Engineer: The target is Fe2+ transport system protein A from Cyanophyceae: MTEPSTGRGAALSGPRVESKDRLFMPLSQVPAGARVSIASLPSHPALQRRLQSMGVRPGVEVEVLRRGKPGGLLHLASGLLEFMLRPEHAAEMDVHLIGPH

The starting design is an antibody Fv: VH: QVQLVESGGGVVRPGRSLRLSCAASGFTFSDYVMNWVRQAPGKGLEWVAYISASSLRIYYRDSVKGRFTISRDDSKNTLYLQMNSLRTEDTAVYYCARIPNRGDGIFRQPGGMDVWGLGTTVTVSS VL: DIVMTQSPLSLSVTPGEPASISCRSSQSVLQNNVFDLLDWYLQKPGHSPQLLIYLASKRASGVPDRFSGSGSGTEYTLKISRVEAEDVGVYYCMQRKKVPLTFGQGTKLEIK

Predicted complex (target, then binder):
Amino acid sequence: MTEPSTGRGAALSGPRVESKDRLFMPLSQVPAGARVSIASLPSHPALQRRLQSMGVRPGVEVEVLRRGKPGGLLHLASGLLEFMLRPEHAAEMDVHLIGPH
Amino acid sequence: QVQLVESGGGVVRPGRSLRLSCAASGFTFSDYVMNWVRQAPGKGLEWVAYISASSLRIYYRDSVKGRFTISRDDSKNTLYLQMNSLRTEDTAVYYCARIPNRGDGIFRQPGGMDVWGLGTTVTVSS
Amino acid sequence: DIVMTQSPLSLSVTPGEPASISCRSSQSVLQNNVFDLLDWYLQKPGHSPQLLIYLASKRASGVPDRFSGSGSGTEYTLKISRVEAEDVGVYYCMQRKKVPLTFGQGTKLEIK
Repeated sequence: MTEPSTGRGAALSGPRVESKDRLFMPLSQVPAGARVSIASLPSHPALQRRLQSMGVRPGVEVEVLRRGKPGGLLHLASGLLEFMLRPEHAAEMDVHLIGPH
Repeated sequence: QVQLVESGGGVVRPGRSLRLSCAASGFTFSDYVMNWVRQAPGKGLEWVAYISASSLRIYYRDSVKGRFTISRDDSKNTLYLQMNSLRTEDTAVYYCARIPNRGDGIFRQPGGMDVWGLGTTVTVSS
Repeated sequence: DIVMTQSPLSLSVTPGEPASISCRSSQSVLQNNVFDLLDWYLQKPGHSPQLLIYLASKRASGVPDRFSGSGSGTEYTLKISRVEAEDVGVYYCMQRKKVPLTFGQGTKLEIK
């Protein structure tokens, strides 16, 4: 009545814990509808000043409202303020994913 | 030169509908958040509805939600308010007002409702 | 909802004298530790509202420098250093941090 050789290894697929405490990703890769916390600004000084003048700096929450057509602008919001960024600039901004709104 | 002009107000019985328009000129309409604000006779200002420059974010005060619809046609530089199932408490002067939305990375701070229309009167009475 | 409470609701001022109007919000209207999303409007008799002050302290285009705004977080003040006859009307504060956007009750300013 005993099944012989039942010791086969099934693939043990469970959720994998990331090795980092947080997930960092470029803002340019964040899907529409997601909320993020800014971790870093682009290195270009003039662009940094533009973002800071709008209140966009490390620790601030931003929502991705819409991604443009391929190569197009990202449409973003901080509170009720909406703004757009070129993908190349958003690619220089590391963010923490918070979740969908 | 910068101007907002409302139209479409009138006198109607409760339960009827009206459509307000707000014609914009002298500025790039698609760069602005637009609002409807109303004022009942002898009363203060009351915000009604908000539509973002992109039209992706639309908000209403609770008392009009489900009855009123804000929309915009950027090709015609026109803001609309469709008002269905009107009630006597909707009686007011209706203003449209713009908020600068300069969020394409320009170096300017968020503005207030810097231009208002002249208003259009809506009267809902039996 | 963020409730905006103005004080006083009515103000009678001798021409040339100062006036002060306060506005208190039930929640902070400071966005991103940078912007006080609090504006002041004047509605002159028979006219549409007009923007006086935005972001708590910045004068709108064409507004005389006798108007100034101050405050942060939940308490804000509009001051008129020398009231003139043309300043008669109803003053409103408004917050635009959260929907619904909300106005104070208004402060009617009259000349003695």

How does it sit on the target?

Analyst: Every structure and outcome here is computed, and none comes from measurement. Numbering is sequential along each chain, and binder residues are marked VH or VL.

In CDR-H2, VH S52 and S54 hydrogen-bond to target E82, VH R57 forms a salt bridge with it, and VH Y50 and Y59 rest against target L80. In CDR-H3, VH F107 lies on target R50 and VH P110 on target L81. In CDR-L1, VL N32 hydrogen-bonds to target G55, R57 and S78, while VL F35 covers target M54. This design is our parent sequence until a mutant beats it.

Engineer: What happens with Y to V at VH position 50, G to Q at VH position 105 and N to D at VL position 33?

Analyst: The mutant is predicted to destabilize the complex. No reliable pose emerges, so its contacts are unknown. Valine cannot make the tyrosine's hydrogen bond to the backbone of target L80, which may contribute.

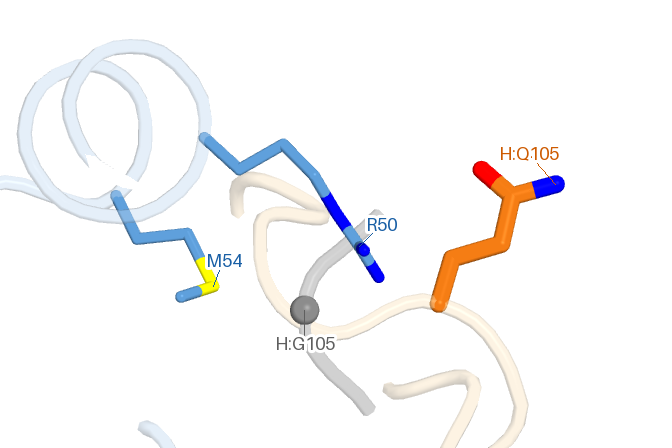
G to Q at VH position 105, laid onto the parent's pose near target R50 and M54, with the old side chain gray, the new one orange and target residues blue. Here and below, any dashes link polar atoms that lie close in one sampled model; some don't hold up in repeat predictions, and the text doesn't count them.

Engineer: And S to A at VH position 52, Q to G at VH position 109 and Q to R at VL position 31?

Analyst: The predicted effect is negative, and the placement is uncertain. Alanine lacks the hydroxyl that bonds to target E82, though either accompanying swap could matter too.

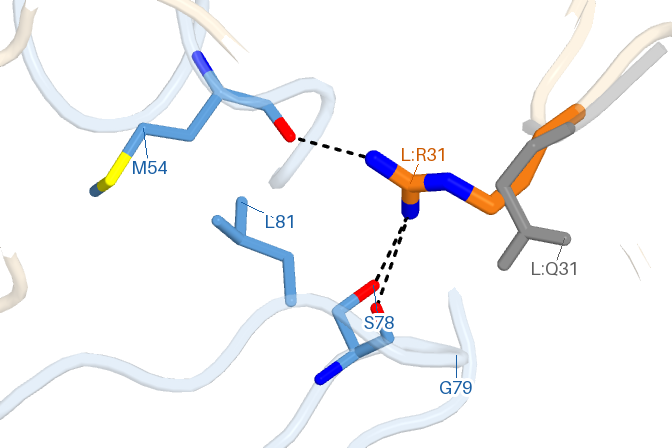
Q to R at VL position 31, with target M54, S78, G79 and L81.

Engineer: How about S to D at VH position 54, R to N at VH position 57 and F to R at VL position 35?

Analyst: This is expected to reduce affinity greatly. Without a dependable pose, I can only reason from the parent. The swaps remove a positive partner of target E82, put a negative charge beside it, and replace the ring on target M54 with a charged group.

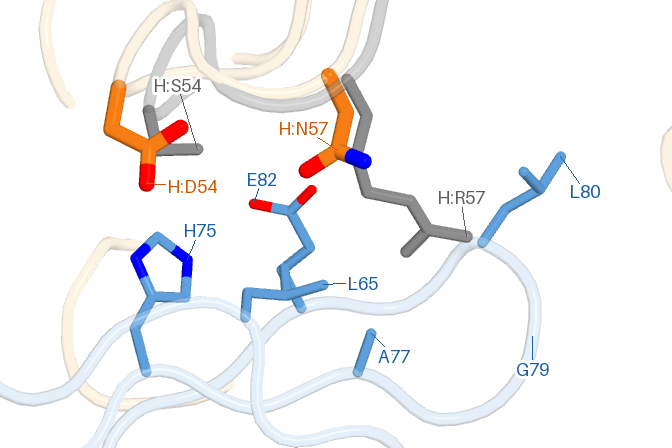
R to N at VH position 57 and S to D at VH position 54, laid onto the parent's pose near target L65, H75 and E82.

Engineer: Take Y to I at VH position 50, G to A at VH position 105 and V to M at VL position 34.

Analyst: That mutant is inferior by the score and has no clear docking position. Isoleucine is hydrophobic but, like valine, lacks the ring and hydroxyl that meet target L80 in the parent.

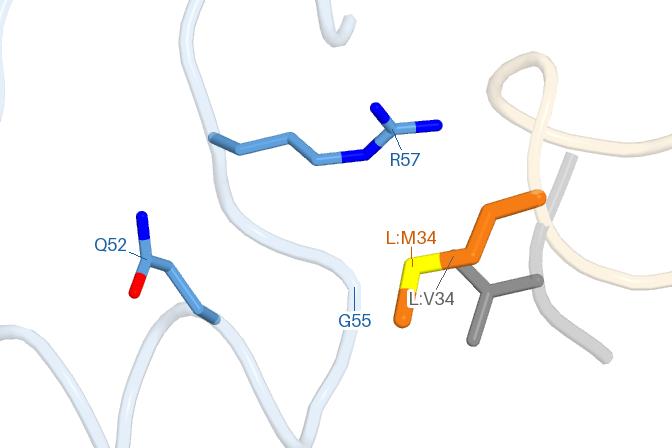
V to M at VL position 34, with target Q52, G55 and R57.

Engineer: What of G to S at VH position 105, F to G at VH position 107 and N to Y at VL position 32?

Analyst: Together they are predicted to destabilize the complex, leaving the pose unresolved. Glycine gives up the packing against target R50, and tyrosine may be too bulky for the asparagine's hydrogen-bonding site.

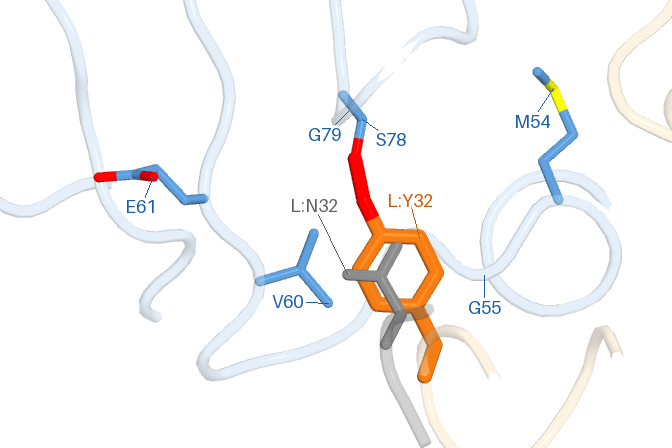
N to Y at VL position 32, with target G55, V60 and S78.

Engineer: Suppose we make F to Y at VH position 107 and F to H at VL position 35.

Analyst: The predicted effect is about neutral, so the parent sequence stays. VH Y107 reaches target M54 as well as R50, and VL H35 keeps target M54 while bonding to the backbone of target S53. Both sites seem to tolerate a more polar ring.

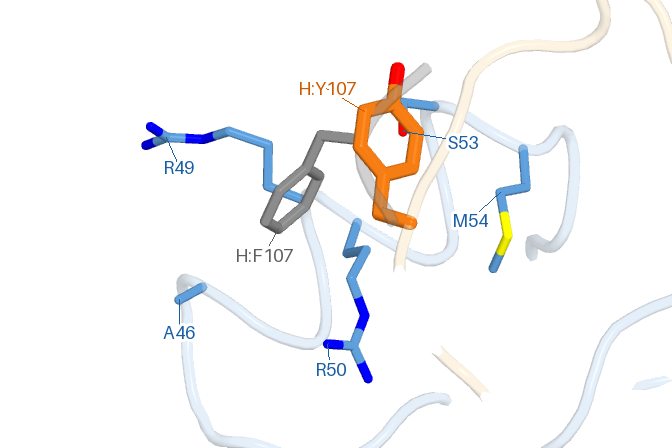
F to Y at VH position 107, with target R50, S53 and M54.

Engineer: And I to F at VH position 106 with F to Y at VH position 107?

Analyst: This pair is expected to enhance affinity, and the mutant becomes the parent sequence. VH I106 only grazes the target, whereas VH F106 lies against target R86. VH Y107 again spans target R50 and M54. The added ring may offer useful packing surface, but it is not tested alone.

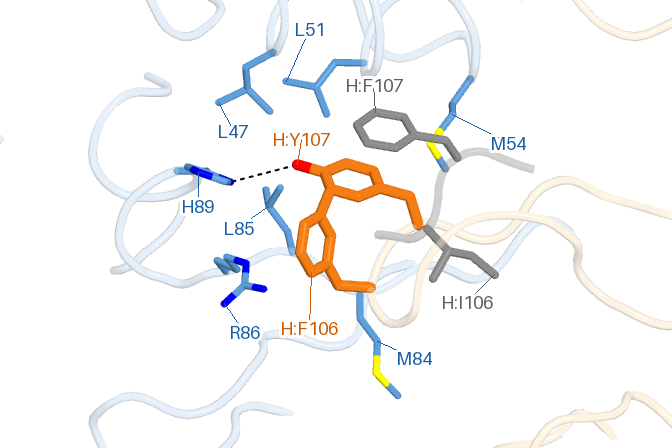
I to F at VH position 106 and F to Y at VH position 107, with the old binder laid onto the new pose near target L47, M54 and R86.

Engineer: From there, what about R to Y at VH position 57 and R to K at VH position 108?

Analyst: The predicted effect is strongly negative, with no trustworthy pose. Tyrosine cannot replace the salt bridge from VH R57 to target E82. That is a plausible cause, since VH R108 has little target contact in this parent.

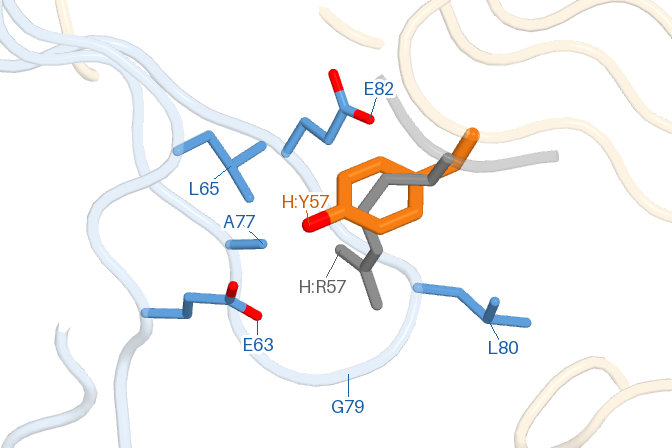
R to Y at VH position 57, with target L65, G79 and E82.

Engineer: How do N to Y at VH position 101 and Y to F at VH position 107 fare?

Analyst: They are roughly level by the score and are not kept. VH Y101 gains a hydrogen bond to target E82, and VH F107 adds target L51 and F83 to its contacts. Losses may offset this: VH S52 releases target E82, and VH P110 leaves target L81.

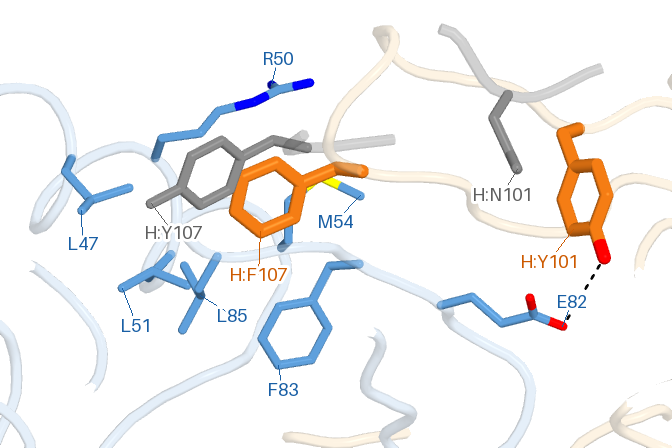
N to Y at VH position 101 and Y to F at VH position 107, with target R50, L51, M54, E82 and F83.

Engineer: Consider N to Y at VH position 101, Q to I at VH position 109 and Q to L at VL position 31.

Analyst: This mutant is predicted to stabilize the complex greatly and becomes the parent sequence. VH I109 settles on target L81, where glutamine has no steady contact. VL L31 trades a hydrogen bond for packing at target S78, while VH Y101 only brushes target E82.

The pose also shifts, bringing VH F106 onto target L47, L51 and M54. Burying that hydrophobic helix face probably outweighs lost contacts, such as VH Y59 on target L80, though no single swap can take the credit.

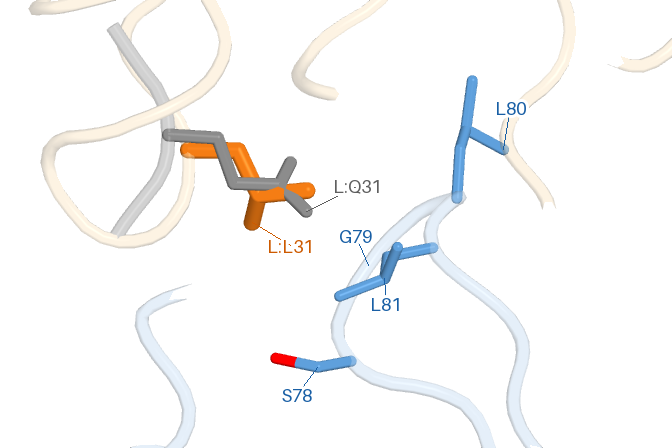
Q to L at VL position 31, with target S78, G79, L80 and L81.

Engineer: What follows from F to L at VH position 106 and I to W at VH position 109?

Analyst: The mutant is far inferior by the score. The pose moves, VH L106 loses the ring's hold on the helix, and VH W109 does not keep target L81. The salt bridge that this parent makes from VH R108 to target E82 also goes. Leucine may be too small for its site, and tryptophan too large.

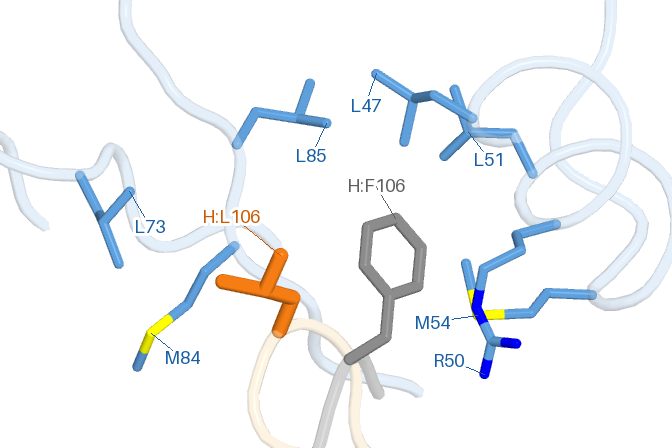
F to L at VH position 106, with target L47, R50, L51, M54 and L85.

Engineer: And R to K at VH position 108 with L to T at VL position 31?

Analyst: Those swaps are expected to reduce affinity sharply. VH R108 holds target E82 through packing, a backbone hydrogen bond and the salt bridge, while lysine hardly reaches it despite having the same charge. VL T31 also loses the packing on target S78.

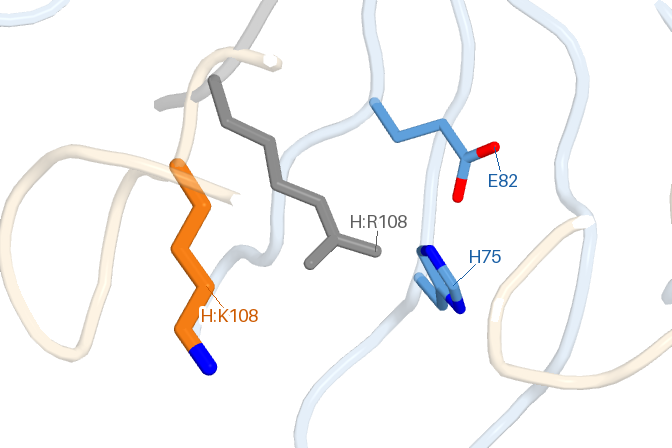
R to K at VH position 108, with target H75 and E82.

Engineer: What about R to Y at VH position 108 and F to L at VL position 35?

Analyst: A large negative effect is predicted. VL L35 retains target M54 and L81, but VH Y108 sits on target L73 and M84 instead of E82. In the shifted pose, VH F106 leaves target R50, L51 and M54, suggesting that the arginine helps position the whole loop.

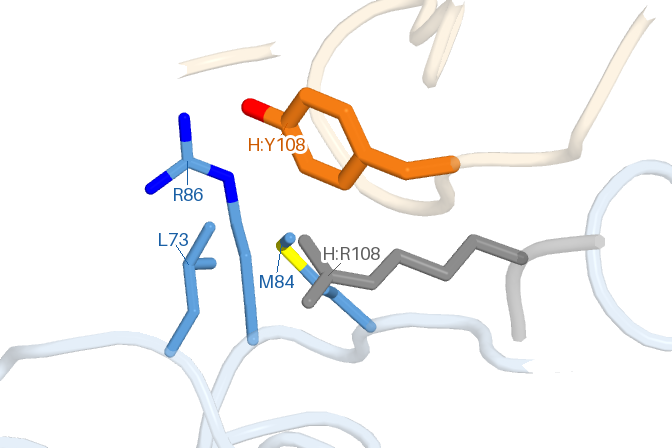
R to Y at VH position 108, with the old binder laid onto the new pose near target L73, M84 and R86.

Engineer: Take L to M at VL position 37 and R to S at VL position 96.

Analyst: The mutant is superior by the score and becomes the parent sequence. Neither residue at VL position 37 makes steady target contact. VL S96 largely withdraws from target L80, VH R57 moves onto it, and VL L31 leaves target S78. Removing a bulky charge beside a leucine may help, but the contacts do not clearly explain the gain.

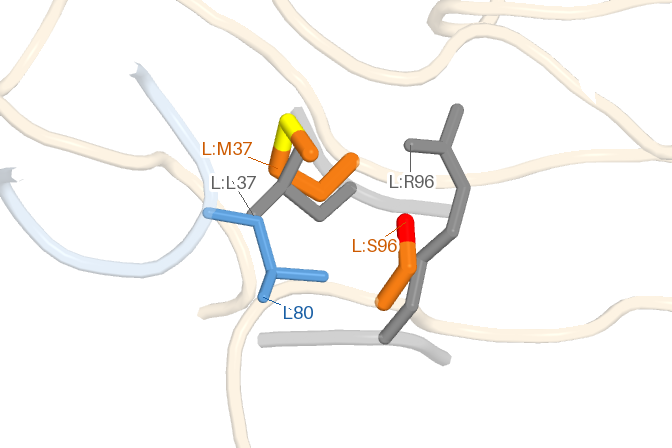
R to S at VL position 96 and L to M at VL position 37, with target L80.

Engineer: How about L to D at VH position 56, N to D at VL position 32 and L to I at VL position 101?

Analyst: They are predicted to destabilize the complex. VH D56 replaces packing on target R66 with a salt bridge, but VL D32 loses the hydrogen bond to the backbone of target M54, probably because aspartate lacks the amide donor. VL position 101 has little contact either way.

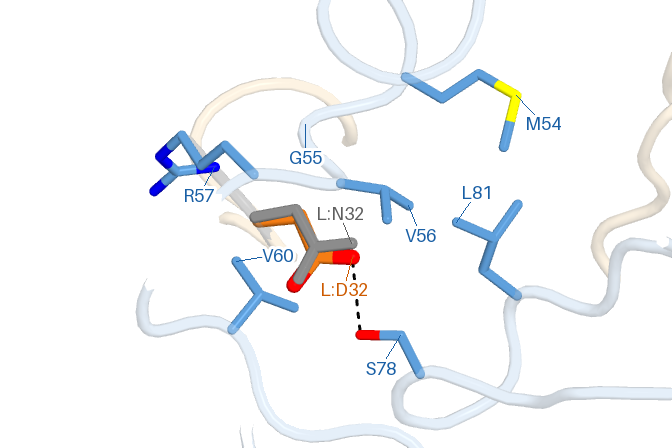
N to D at VL position 32, with target M54, G55, R57 and S78.

Engineer: Suppose we combine F to L at VH position 106, R to Y at VH position 108 and N to H at VL position 32.

Analyst: That is expected to reduce affinity substantially. VH L106 keeps target R50 but loses target L47, L51, M54 and L85. VH Y108 preserves the backbone bond to target E82 without the salt bridge, and VL H32 drops the bond to target M54. Any of these losses could contribute.

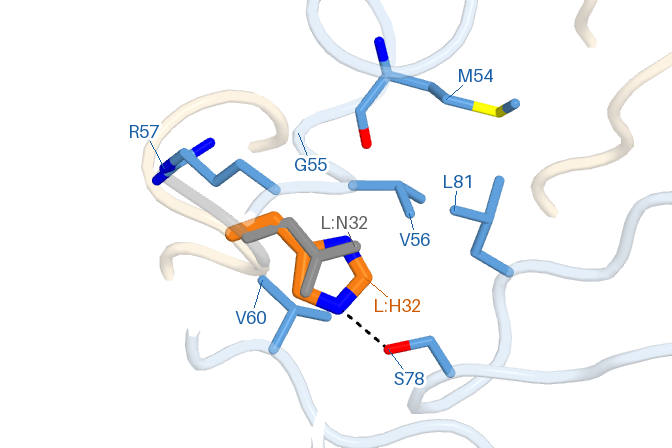
N to H at VL position 32, with target M54, G55, V60 and S78.

Engineer: What of R to Y at VH position 57, R to K at VH position 108 and N to H at VL position 33?

Analyst: By the score, this mutant is far inferior. VH Y57 keeps target L65 and G79 but exchanges target L80 for A77, and VL H33 makes no lasting contact. VH K108 retains only the backbone bond to target E82, again suggesting that charge alone cannot replace arginine's reach and shape.

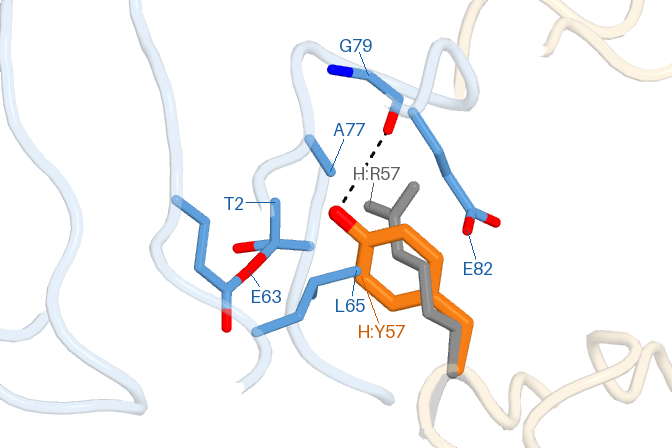
R to Y at VH position 57, with the old binder laid onto the new pose near target L65, A77, G79 and E82.

Engineer: And R to H at VH position 57, Y to R at VH position 101 and V to S at VL position 34?

Analyst: The predicted effect is strongly negative. VH H57 bonds to target E63 but gives up target G79 and L80, while VH R101 bonds to the backbone of target L80. VL S34 loses the packing on target M54, and the salt bridge from VH R108 to target E82 disappears. The new hydrogen bonds apparently cannot compensate.

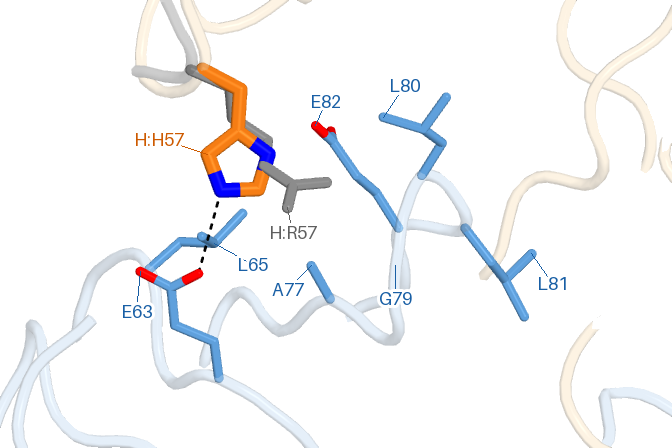
R to H at VH position 57, with target E63, L65, G79 and L80.

Engineer: Which design comes out best overall?

Analyst: The current parent sequence, far superior to the start by the score: VH: QVQLVESGGGVVRPGRSLRLSCAASGFTFSDYVMNWVRQAPGKGLEWVAYISASSLRIYYRDSVKGRFTISRDDSKNTLYLQMNSLRTEDTAVYYCARIPYRGDGFYRIPGGMDVWGLGTTVTVSS VL: DIVMTQSPLSLSVTPGEPASISCRSSQSVLLNNVFDMLDWYLQKPGHSPQLLIYLASKRASGVPDRFSGSGSGTEYTLKISRVEAEDVGVYYCMQSKKVPLTFGQGTKLEIK

In VH it carries N to Y at position 101, I to F at position 106, F to Y at position 107 and Q to I at position 109. In VL it carries Q to L at position 31, L to M at position 37 and R to S at position 96. Its interface is predicted with confidence.

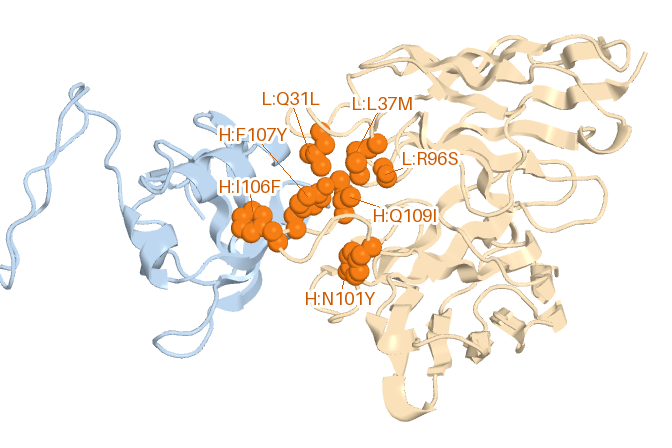
The whole final complex, with the target pale blue, the binder pale orange and side chains that differ from the start as orange spheres.

Engineer: So what does this target want from a binder?

Analyst: The predictions favor hydrophobic cover for its helix face and its L80 and L81 loop. An aromatic VH F106 spans target L47, R50, L51, M54 and L85. The rings of VH Y107 and VL F35 bridge target M54 and L81, supported by the compact VL V34 and VH I109. VH Y50 and P110 cover target L80.

They also favor specific polar partners: arginine at VH position 108 for target E82, arginine at VH position 57 for the backbone of target G79, and asparagine at VL position 32 for target M54, R57 and S78. VH D104 pairs with target R50, although no swap tests it.

Because the swaps come in groups, individual blame is an inference. Still, the predictions argue against replacing either arginine or VL N32, putting aliphatic residues at VH positions 50 or 106, or placing tryptophan at VH position 109. They favor keeping the packing and these polar partners intact over adding a new hydrogen bond or salt bridge at their expense.